The target was stationary phase inducible protein CsiE, from Enterobacteriaceae.

Target sequence: MMPTLAPPSVLSAPQRRCQILLTLFQPGLTATTATFSELNGVDDDIASLDISETGREILRYHQLTLTTGYDGSYRVEGTVLNQRLCLFHWLRRGFRLCPSFITSHFTPALKSELKQRGIARNFYDVPIYKR

Starting nanobody sequence: EVQLLESGGGEVQPGGSLRLSCAASGFTFSDNNMSWYRQAPGKQREWVSTILPDGLTIYAESVKGRFTISRDNAKNTLYLQMSSLRAEDTAVYYCAKRKNPDRVSPSESDKYWGQGTLVTVKP

The predicted pose of the binder on its target:
């Protein structure tokens, strides 16, 4: 242990929750509480609080449900449209909150998603998107 | 000086119940998150549950629906009500408090710990 202080967390609560949500939308990734503890450099209780708050937000604003499978992994359930709109909303916030995370992890995925859809700009114009 | 003293451990049969207590002193109990952790033989210490000053409770997935954390701020005491106990719940249970609430790292040195109380669920 350092003699006087351990290093503080470099991420704020909003930054941690942004990284959690964006990670939940990465294809092929299985994520548990431990995944987010490691990702954000926090204890499991902090990760669990952040995950719970993320679930509350996506239910309230995007009509998506964060569920836990038998193996402890998290998944986002809801319509494909609402999932895509949620992802683009949080990518926009993420460029302000977590620019390095977005640049490292989501520029290729966003680019692939835009090509697959051909009209990704329209996702920001959905009526449930907060102005 | 922060002091945490766990009690209430013992042997139980599968499906049984136990209530753990943690007597706390040396800090303003009501202002602090309080947590339970456990360490099974040969395993790392793992988080079980946390209760916040406003009464919000959170649980590890492995104990949800079976364990209930609570606190009595007038008595400076943290509780863990355990029910539907299983062999995998056998562990030394620890009461814990973060030394600095702004430090959210998983380091054991960022927390005060009690000496622990042993819970044994017979196979």
């Amino acid at each position: 242990m350092m003699p006087t202080l351990a290093p503080p967390s470099v991420l704020s609560a909003p930054q941690r929750r942004c990284q959690i949500l964006l990670t939940l939308f990465q294809p092929g990734l299985t994520a548990t509480t431990a995944t987010f503890s490691e990702l954000n450099g926090v204890d499991d209780d902090i990760a669990s609080l952040d995950i719970s708050e993320t679930g509350r937000e996506i239910l309230r604003y995007h009509q998506l449900t964060l569920t836990t499978g038998y193996d402890g992994s998290y998944r986002v359930e809801g319509t494909v449209l609402n999932q895509r709109l949620c992802l683009f909303h949080w990518l926009r916030r993420g460029f302000r909150l977590c620019p390095s995370f977005i640049t490292s992890h989501f520029t290729p995925a966003l680019k692939s998603e835009l090509k697959q859809r051909g009209i990704a700009r329209n996702f920001y114009d959905v009526p449930i998107y907060k102005r | 000086e922060v002091q945490l003293l766990e009690s209430g451990g013992g042997e139980v049969q599968p499906g049984g119940s136990l209530r753990l207590s943690c007597a706390a002193s040396g800090f303003t109990f009501s202002d602090n998150n309080m947590s339970w952790y456990r360490q099974a033989p040969g395993k790392q210490r793992e988080w079980v549950s946390t209760i916040l000053p406003d009464g919000l409770t959170i649980y590890a997935e492995s104990v949800k629906g079976r364990f209930t954390i609570s606190r009595d701020n007038a008595k400076n005491t943290l509780y863990l009500q355990m029910s539907s106990l299983r062999a995998e719940d056998t562990a030394v249970y620890y009461c814990a408090k973060r030394k600095n609430p702004d430090r959210v790292s998983p380091s054991e040195s960022d927390k005060y710990w009690g000496q622990g109380t042993l819970v044994t669920v017979k196979p």

All structures and binding effects described here were predicted by computation, not measured.

## Candidate 1

Y59->N/S105->Y changed two peripheral binder residues: Y59 in CDR2 had grazed target S48, and S105 in CDR3 had brushed the target's G41–D43 loop. The pair yielded a binder predicted to grip far less firmly than the starting design, which remained the parent sequence, the best so far. No reliable pose emerged. Tyrosine may have fitted poorly beside the loop, but neither mutation was tested alone.

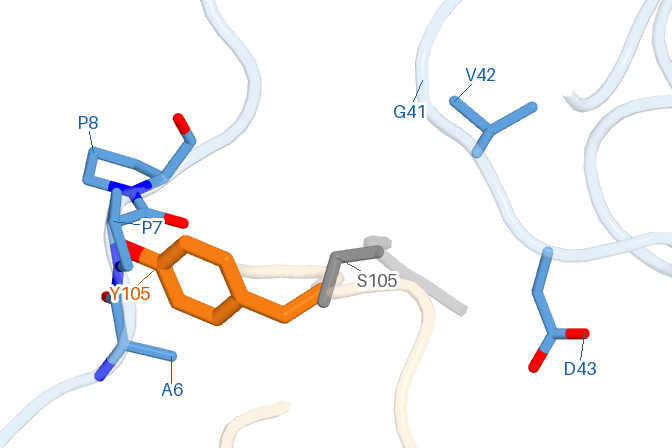
S105->Y overlaid on the parent's pose, with the old side chain gray, the new one orange, and target residues A6–P8 and G41–D43 blue. Each close-up shows one of several predicted models, with close polar atoms joined by dashes; a bond that most other predictions lack is treated as absent in the text.

## Candidate 2

R98->Y/R103->L replaced two CDR3 arginines. R98 had formed salt bridges with target D43 and D45, whereas R103 had scarcely reached target P8. Predicted binding went down sharply, and the binder could not be placed with confidence. The likelier cause lay at position 98, since tyrosine has no positive charge to offer the aspartates.

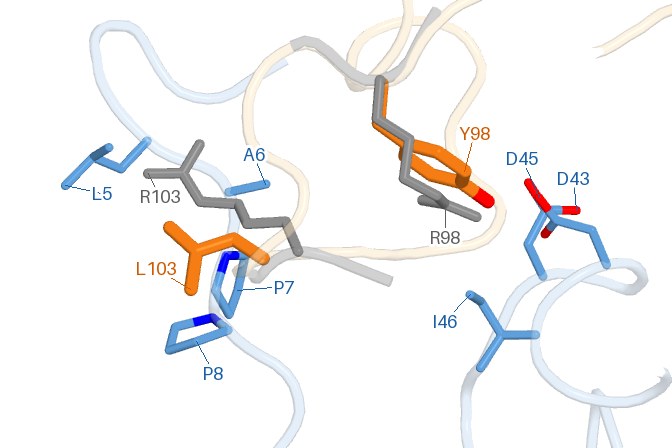
R98->Y/R103->L overlaid on the parent's pose, with target P8, D43, D45 and I46.

## Candidate 3

Y59->N/P106->A altered the tyrosine that had skimmed target S48 and a CDR3 proline that had rested on target V42. The computed effect on binding was favorable, and both mutations entered the parent sequence. N59 made no lasting contact, while A106 lay against target D43. Removing proline's ring may have let CDR3 settle more comfortably, although the gain belonged to the pair.

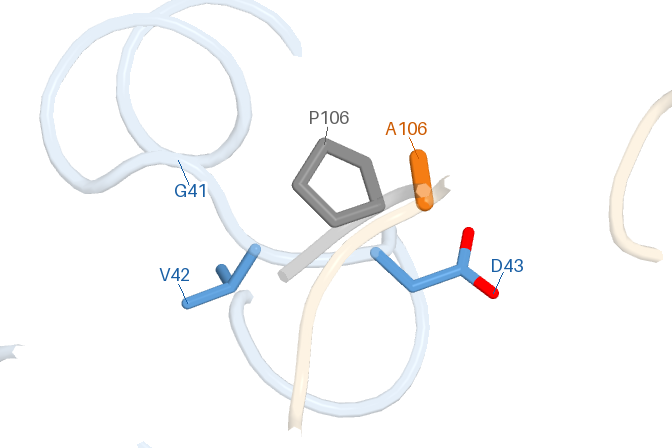
P106->A beside target G41, V42 and D43.

## Candidate 4

I58->N/S105->W replaced a CDR2 isoleucine that had leaned on target helix residues D45 and L49, along with the serine bordering the target's G41–D43 loop. According to the prediction, this probably impaired binding, so the parent stood. N58 touched target S48 and hydrogen-bonded to S52, and W105 reached target P8. These contacts may not have repaid the loss of nonpolar packing on target L49.

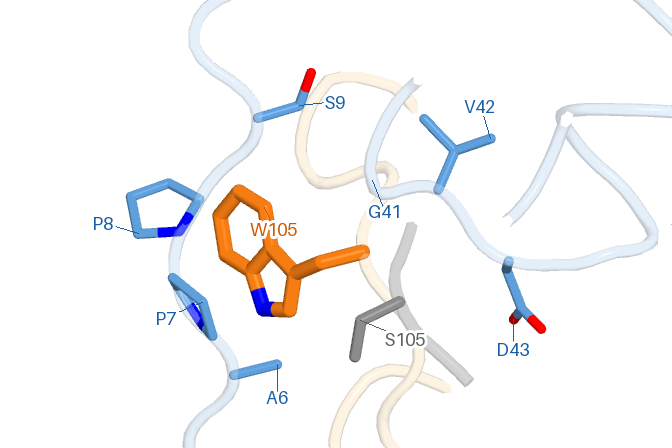
S105->W with target A6–S9 and G41–D43.

## Candidate 5

L52->M/V104->Y changed two hydrophobic binder residues. L52 in CDR2 had touched target L49, while V104 in CDR3 had nestled against target V42 and I46 and shared a backbone hydrogen bond with D43. The resulting binder was predicted to grip less firmly than the parent sequence and was set aside.

Both new residues kept those contacts, Y104 also reached target R16, and binder T50 gained packing against target D45. The contacts did not explain the decline.

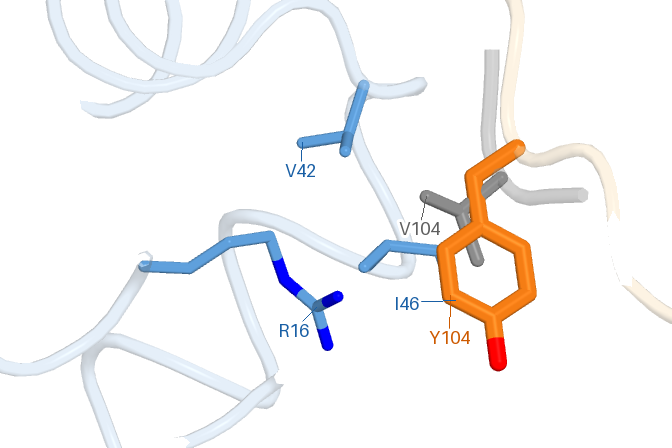
V104->Y among target R16, V42 and I46.

## Candidate 6

R98->L/S105->H exchanged the arginine that had bridged target D43 and D45 and lain against I46, plus the serine at the edge of the target loop. Modelled binding fell steeply, leaving no dependable pose. Leucine can pack but cannot form salt bridges, so the loss of charge was again a plausible cause.

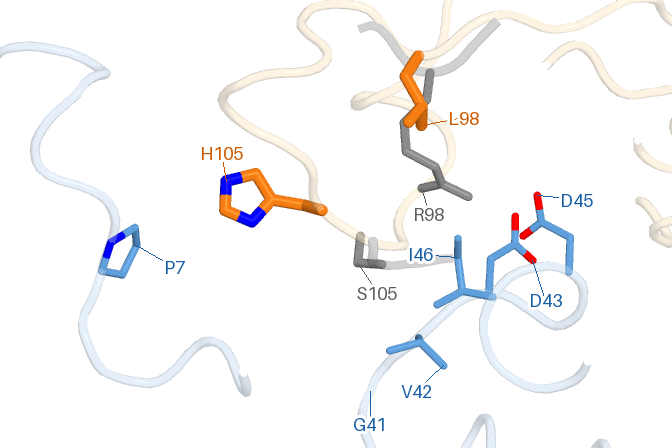
R98->L/S105->H superimposed on the parent's pose, near target G41–D43, D45 and I46.

## Candidate 7

I58->V/K111->Y shortened the side chain resting on target D45 and L49 and replaced a CDR3 lysine that had formed a salt bridge with target D43. The predicted effect was strongly detrimental, and the binder's position became uncertain. Valine is only one carbon smaller than isoleucine, which made the lost lysine charge the stronger suspect, though thinner packing could have contributed.

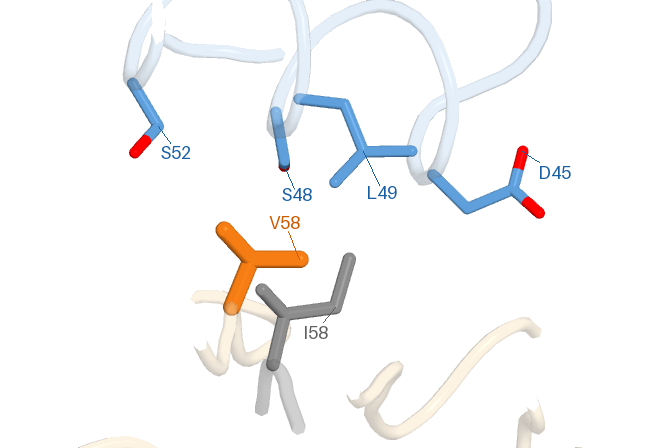
I58->V facing target D45, S48, L49 and S52.

## Candidate 8

A106->P/K111->G changed two binder residues that had met target D43, the alanine through packing and the lysine through a salt bridge. Judging by the model, the pair probably impaired binding severely. No trustworthy pose was found. Because the starting design had accommodated P106, suspicion fell mainly on the removal of K111.

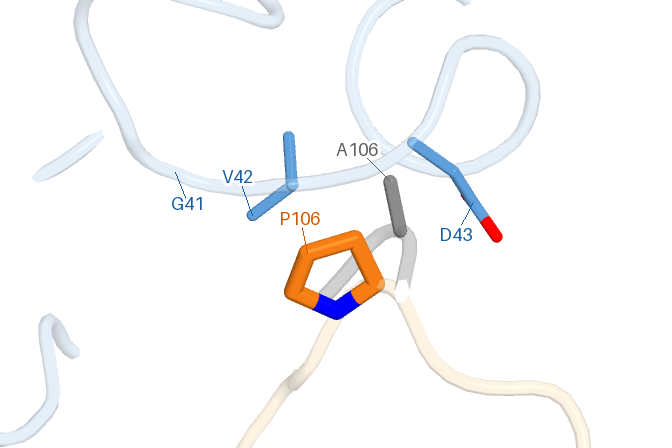
A106->P next to target G41, V42 and D43.

## Candidate 9

S35->N/I58->Y enlarged a CDR1 serine that had just reached target D45 and the isoleucine that had covered target D45 and L49. This yielded a binder expected to grip much less firmly than the parent sequence. With no credible pose, there were no new contacts to inspect, and crowding around target D45 was only a possibility.

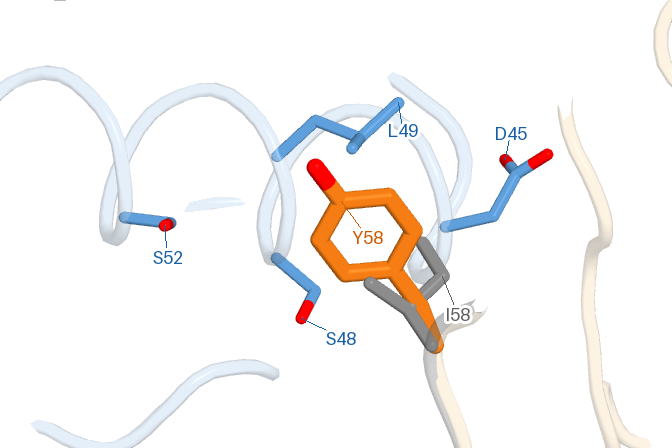
I58->Y laid over the parent's pose, with target D45, S48, L49 and S52.

## Candidate 10

R98->G/K111->H replaced both binder residues that had formed salt bridges with target D43; R98 had also engaged target D45 and I46. Predicted binding dropped a long way, and no convincing complex formed. Glycine lacks a side chain and histidine is mostly uncharged at neutral pH, so the target's acidic patch had presumably lost both positive partners.

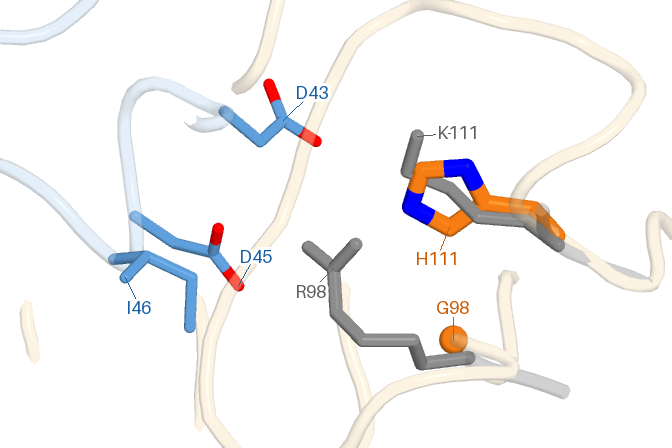
R98->G/K111->H overlaid on the parent's pose, beside target D43, D45 and I46.

## Candidate 11

L56->F/N59->Y changed a CDR2 leucine that had only grazed target L49 and restored tyrosine where N59 had held no steady contact. The effect on modelled binding was favorable, and this became the parent sequence.

F56 spread across target L49, S52 and R56, while Y59 merely skimmed target S48. The broad phenyl ring plausibly covered the helix better than leucine had, though its contribution was not isolated.

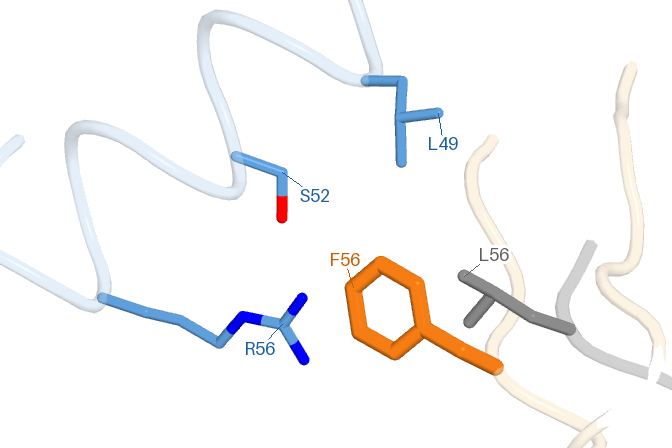
Binder mutation L56->F with target L49, S52 and R56.

## Candidate 12

S105->L/A106->H enlarged neighboring CDR3 residues. S105 had lightly touched target G41–D43, and A106 had sat against D43. In the prediction, these mutations probably impaired binding by a wide margin, and neither was kept.

L105 met target P7 and P8, and H106 both packed against and hydrogen-bonded to target D43. However, binder framework residue Y37 lost its own hydrogen bond to that aspartate, suggesting that the added bulk disturbed the arrangement around it.

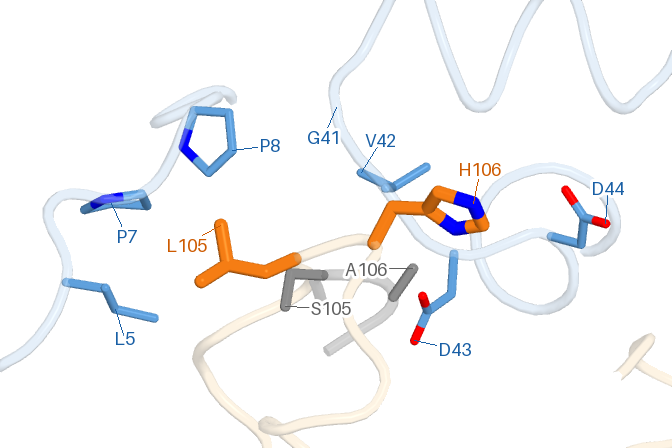
S105->L/A106->H with target P7, P8 and G41–D44.

## Candidate 13

F56->P/S105->A replaced the ring lying on target L49, S52 and R56 and the serine beside the target loop. The resulting binder was predicted to grip far less firmly than the parent sequence.

The pose shifted, and P56 made no stable contact. A105 gained a backbone hydrogen bond with target D43, and binder T50 gained packing and a hydrogen bond with target D45. Meanwhile, binder Y37, L52 and I58 lost their contacts with target D43, L49 and S48, respectively. Proline may have both removed packing and distorted CDR2.

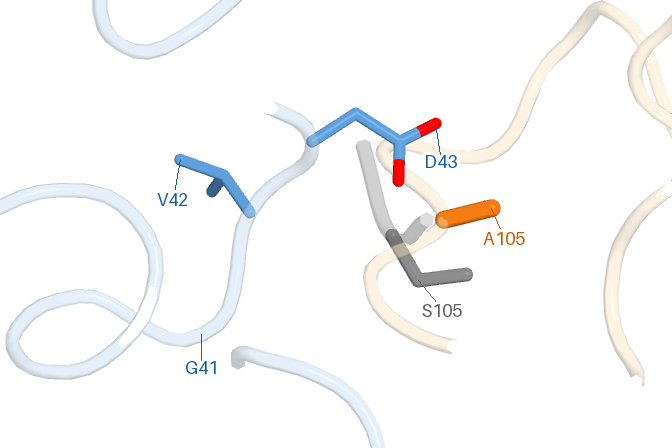
S105->A alongside target G41, V42 and D43.

## Candidate 14

I58->L/R103->S changed the isoleucine, which by then rested on target S48 and L49, and an arginine with no persistent target contact. Computed binding went up, and both mutations joined the parent sequence.

L58 kept the same partners, S103 brushed target I46, and binder F56 lost contact with target R56. These contacts offered no clear explanation. Leucine's different branching may have suited the helix, or CDR3 may have benefited from shedding a long, unpaired side chain.

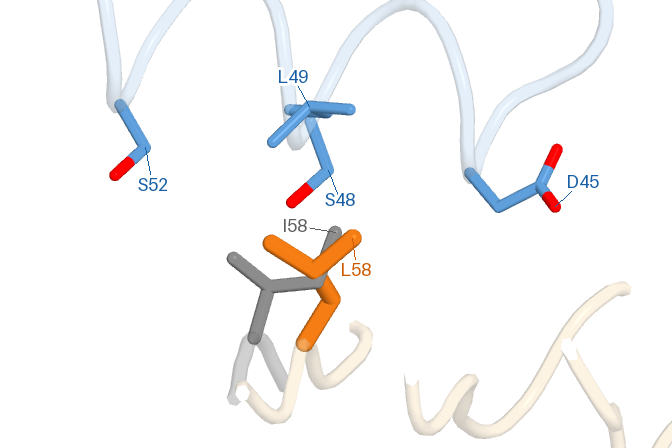
I58->L opposite target D45, S48, L49 and S52.

## Candidate 15

F56->Y/L58->R added polar groups where F56 had covered target L49 and S52, and L58 had covered target S48 and L49. The predicted effect was detrimental, and the parent was retained.

Y56 traded its packing for hydrogen bonds to target S52 and R56. R58 preserved the leucine's contacts while adding a salt bridge to target D45 and a hydrogen bond to its backbone. Polar groups must shed water to enter an interface, and the new bonds perhaps failed to cover that cost.

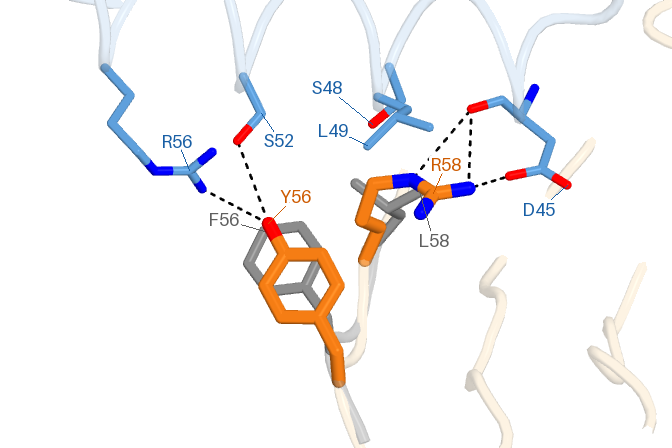
F56->Y/L58->R with target D45, S48, L49, S52 and R56.

## Candidate 16

L58->G/R98->L removed the side chain lying on target S48 and L49 and replaced the arginine engaging target D43, D45 and I46. By the model's estimate, this probably impaired binding greatly. No pose could be trusted, but losing helix packing and salt bridges together was a reasonable explanation.

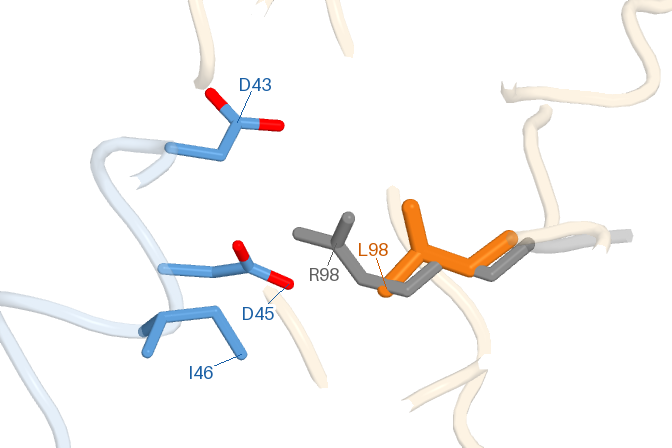
R98->L superimposed on the parent's pose, with target D43, D45 and I46.

## Candidate 17

R98->L/V104->E replaced the arginine paired with target D43 and D45 and the valine seated on target V42 and I46. It yielded a binder predicted to grip far less firmly than the parent sequence, with no well-defined pose. Removing a positive charge and adding a negative one near the aspartates likely created repulsion, and glutamate would have been a poor substitute for valine's nonpolar surface.

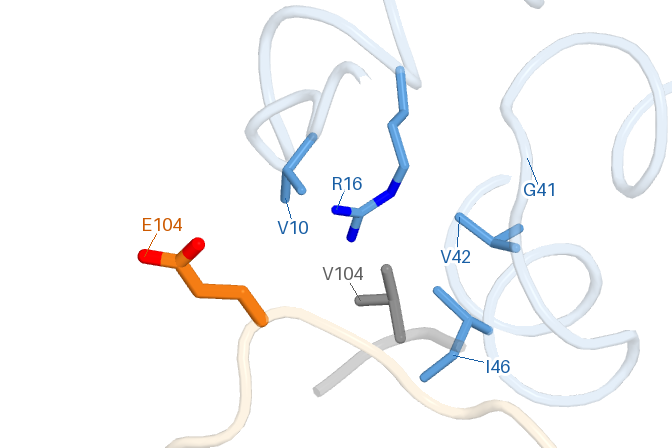
V104->E laid over the parent's pose, near target R16, V42 and I46.

## The best design

Candidate 14 ranked highest, with a confidently modelled interface and far better predicted binding than the start. Its net changes were L56->F/I58->L/R103->S/P106->A.

Final sequence: EVQLLESGGGEVQPGGSLRLSCAASGFTFSDNNMSWYRQAPGKQREWVSTILPDGFTLYAESVKGRFTISRDNAKNTLYLQMSSLRAEDTAVYYCAKRKNPDSVSASESDKYWGQGTLVTVKP

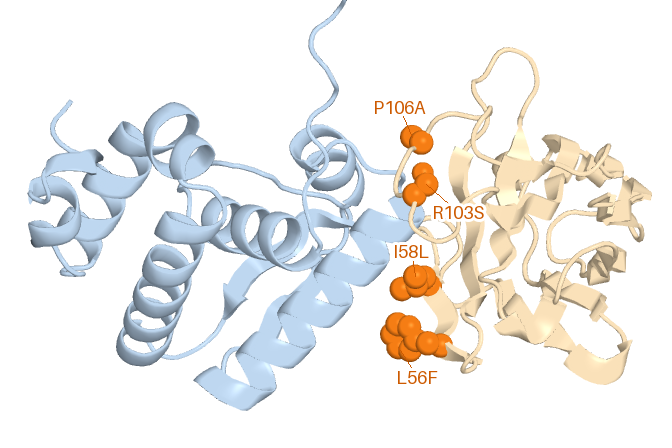
The whole final complex, with the target pale blue, the binder pale orange, and side chains that differ from the start as orange spheres.

## What CsiE wanted from a binder

The predictions favored positive side chains facing target D43 and D45, supplied by binder R98 and K111. Every candidate that replaced either fared far worse, although each carried a second mutation. In the best design, binder Y37 and the V104 backbone also hydrogen-bonded to target D43, a small A106 lay against it, and the compact V104 side chain covered target V42 and I46.

Along target S48, L49 and S52, the predictions favored nonpolar packing from an aromatic F56 and an aliphatic L58. The binder's framework extended this surface, with W47 against target D44, D45 and S48, and E61 against target T68.

The changes to avoid, all inferred from paired mutations, were loss of charge at binder positions 98 or 111, polar groups at 56 or 58, proline at 56, a smaller residue at 58, tyrosine or glutamate at 104, and histidine at 106. Serine was the safest choice at 105, since no candidate that replaced it improved. Extra contacts alone did not ensure better predicted binding.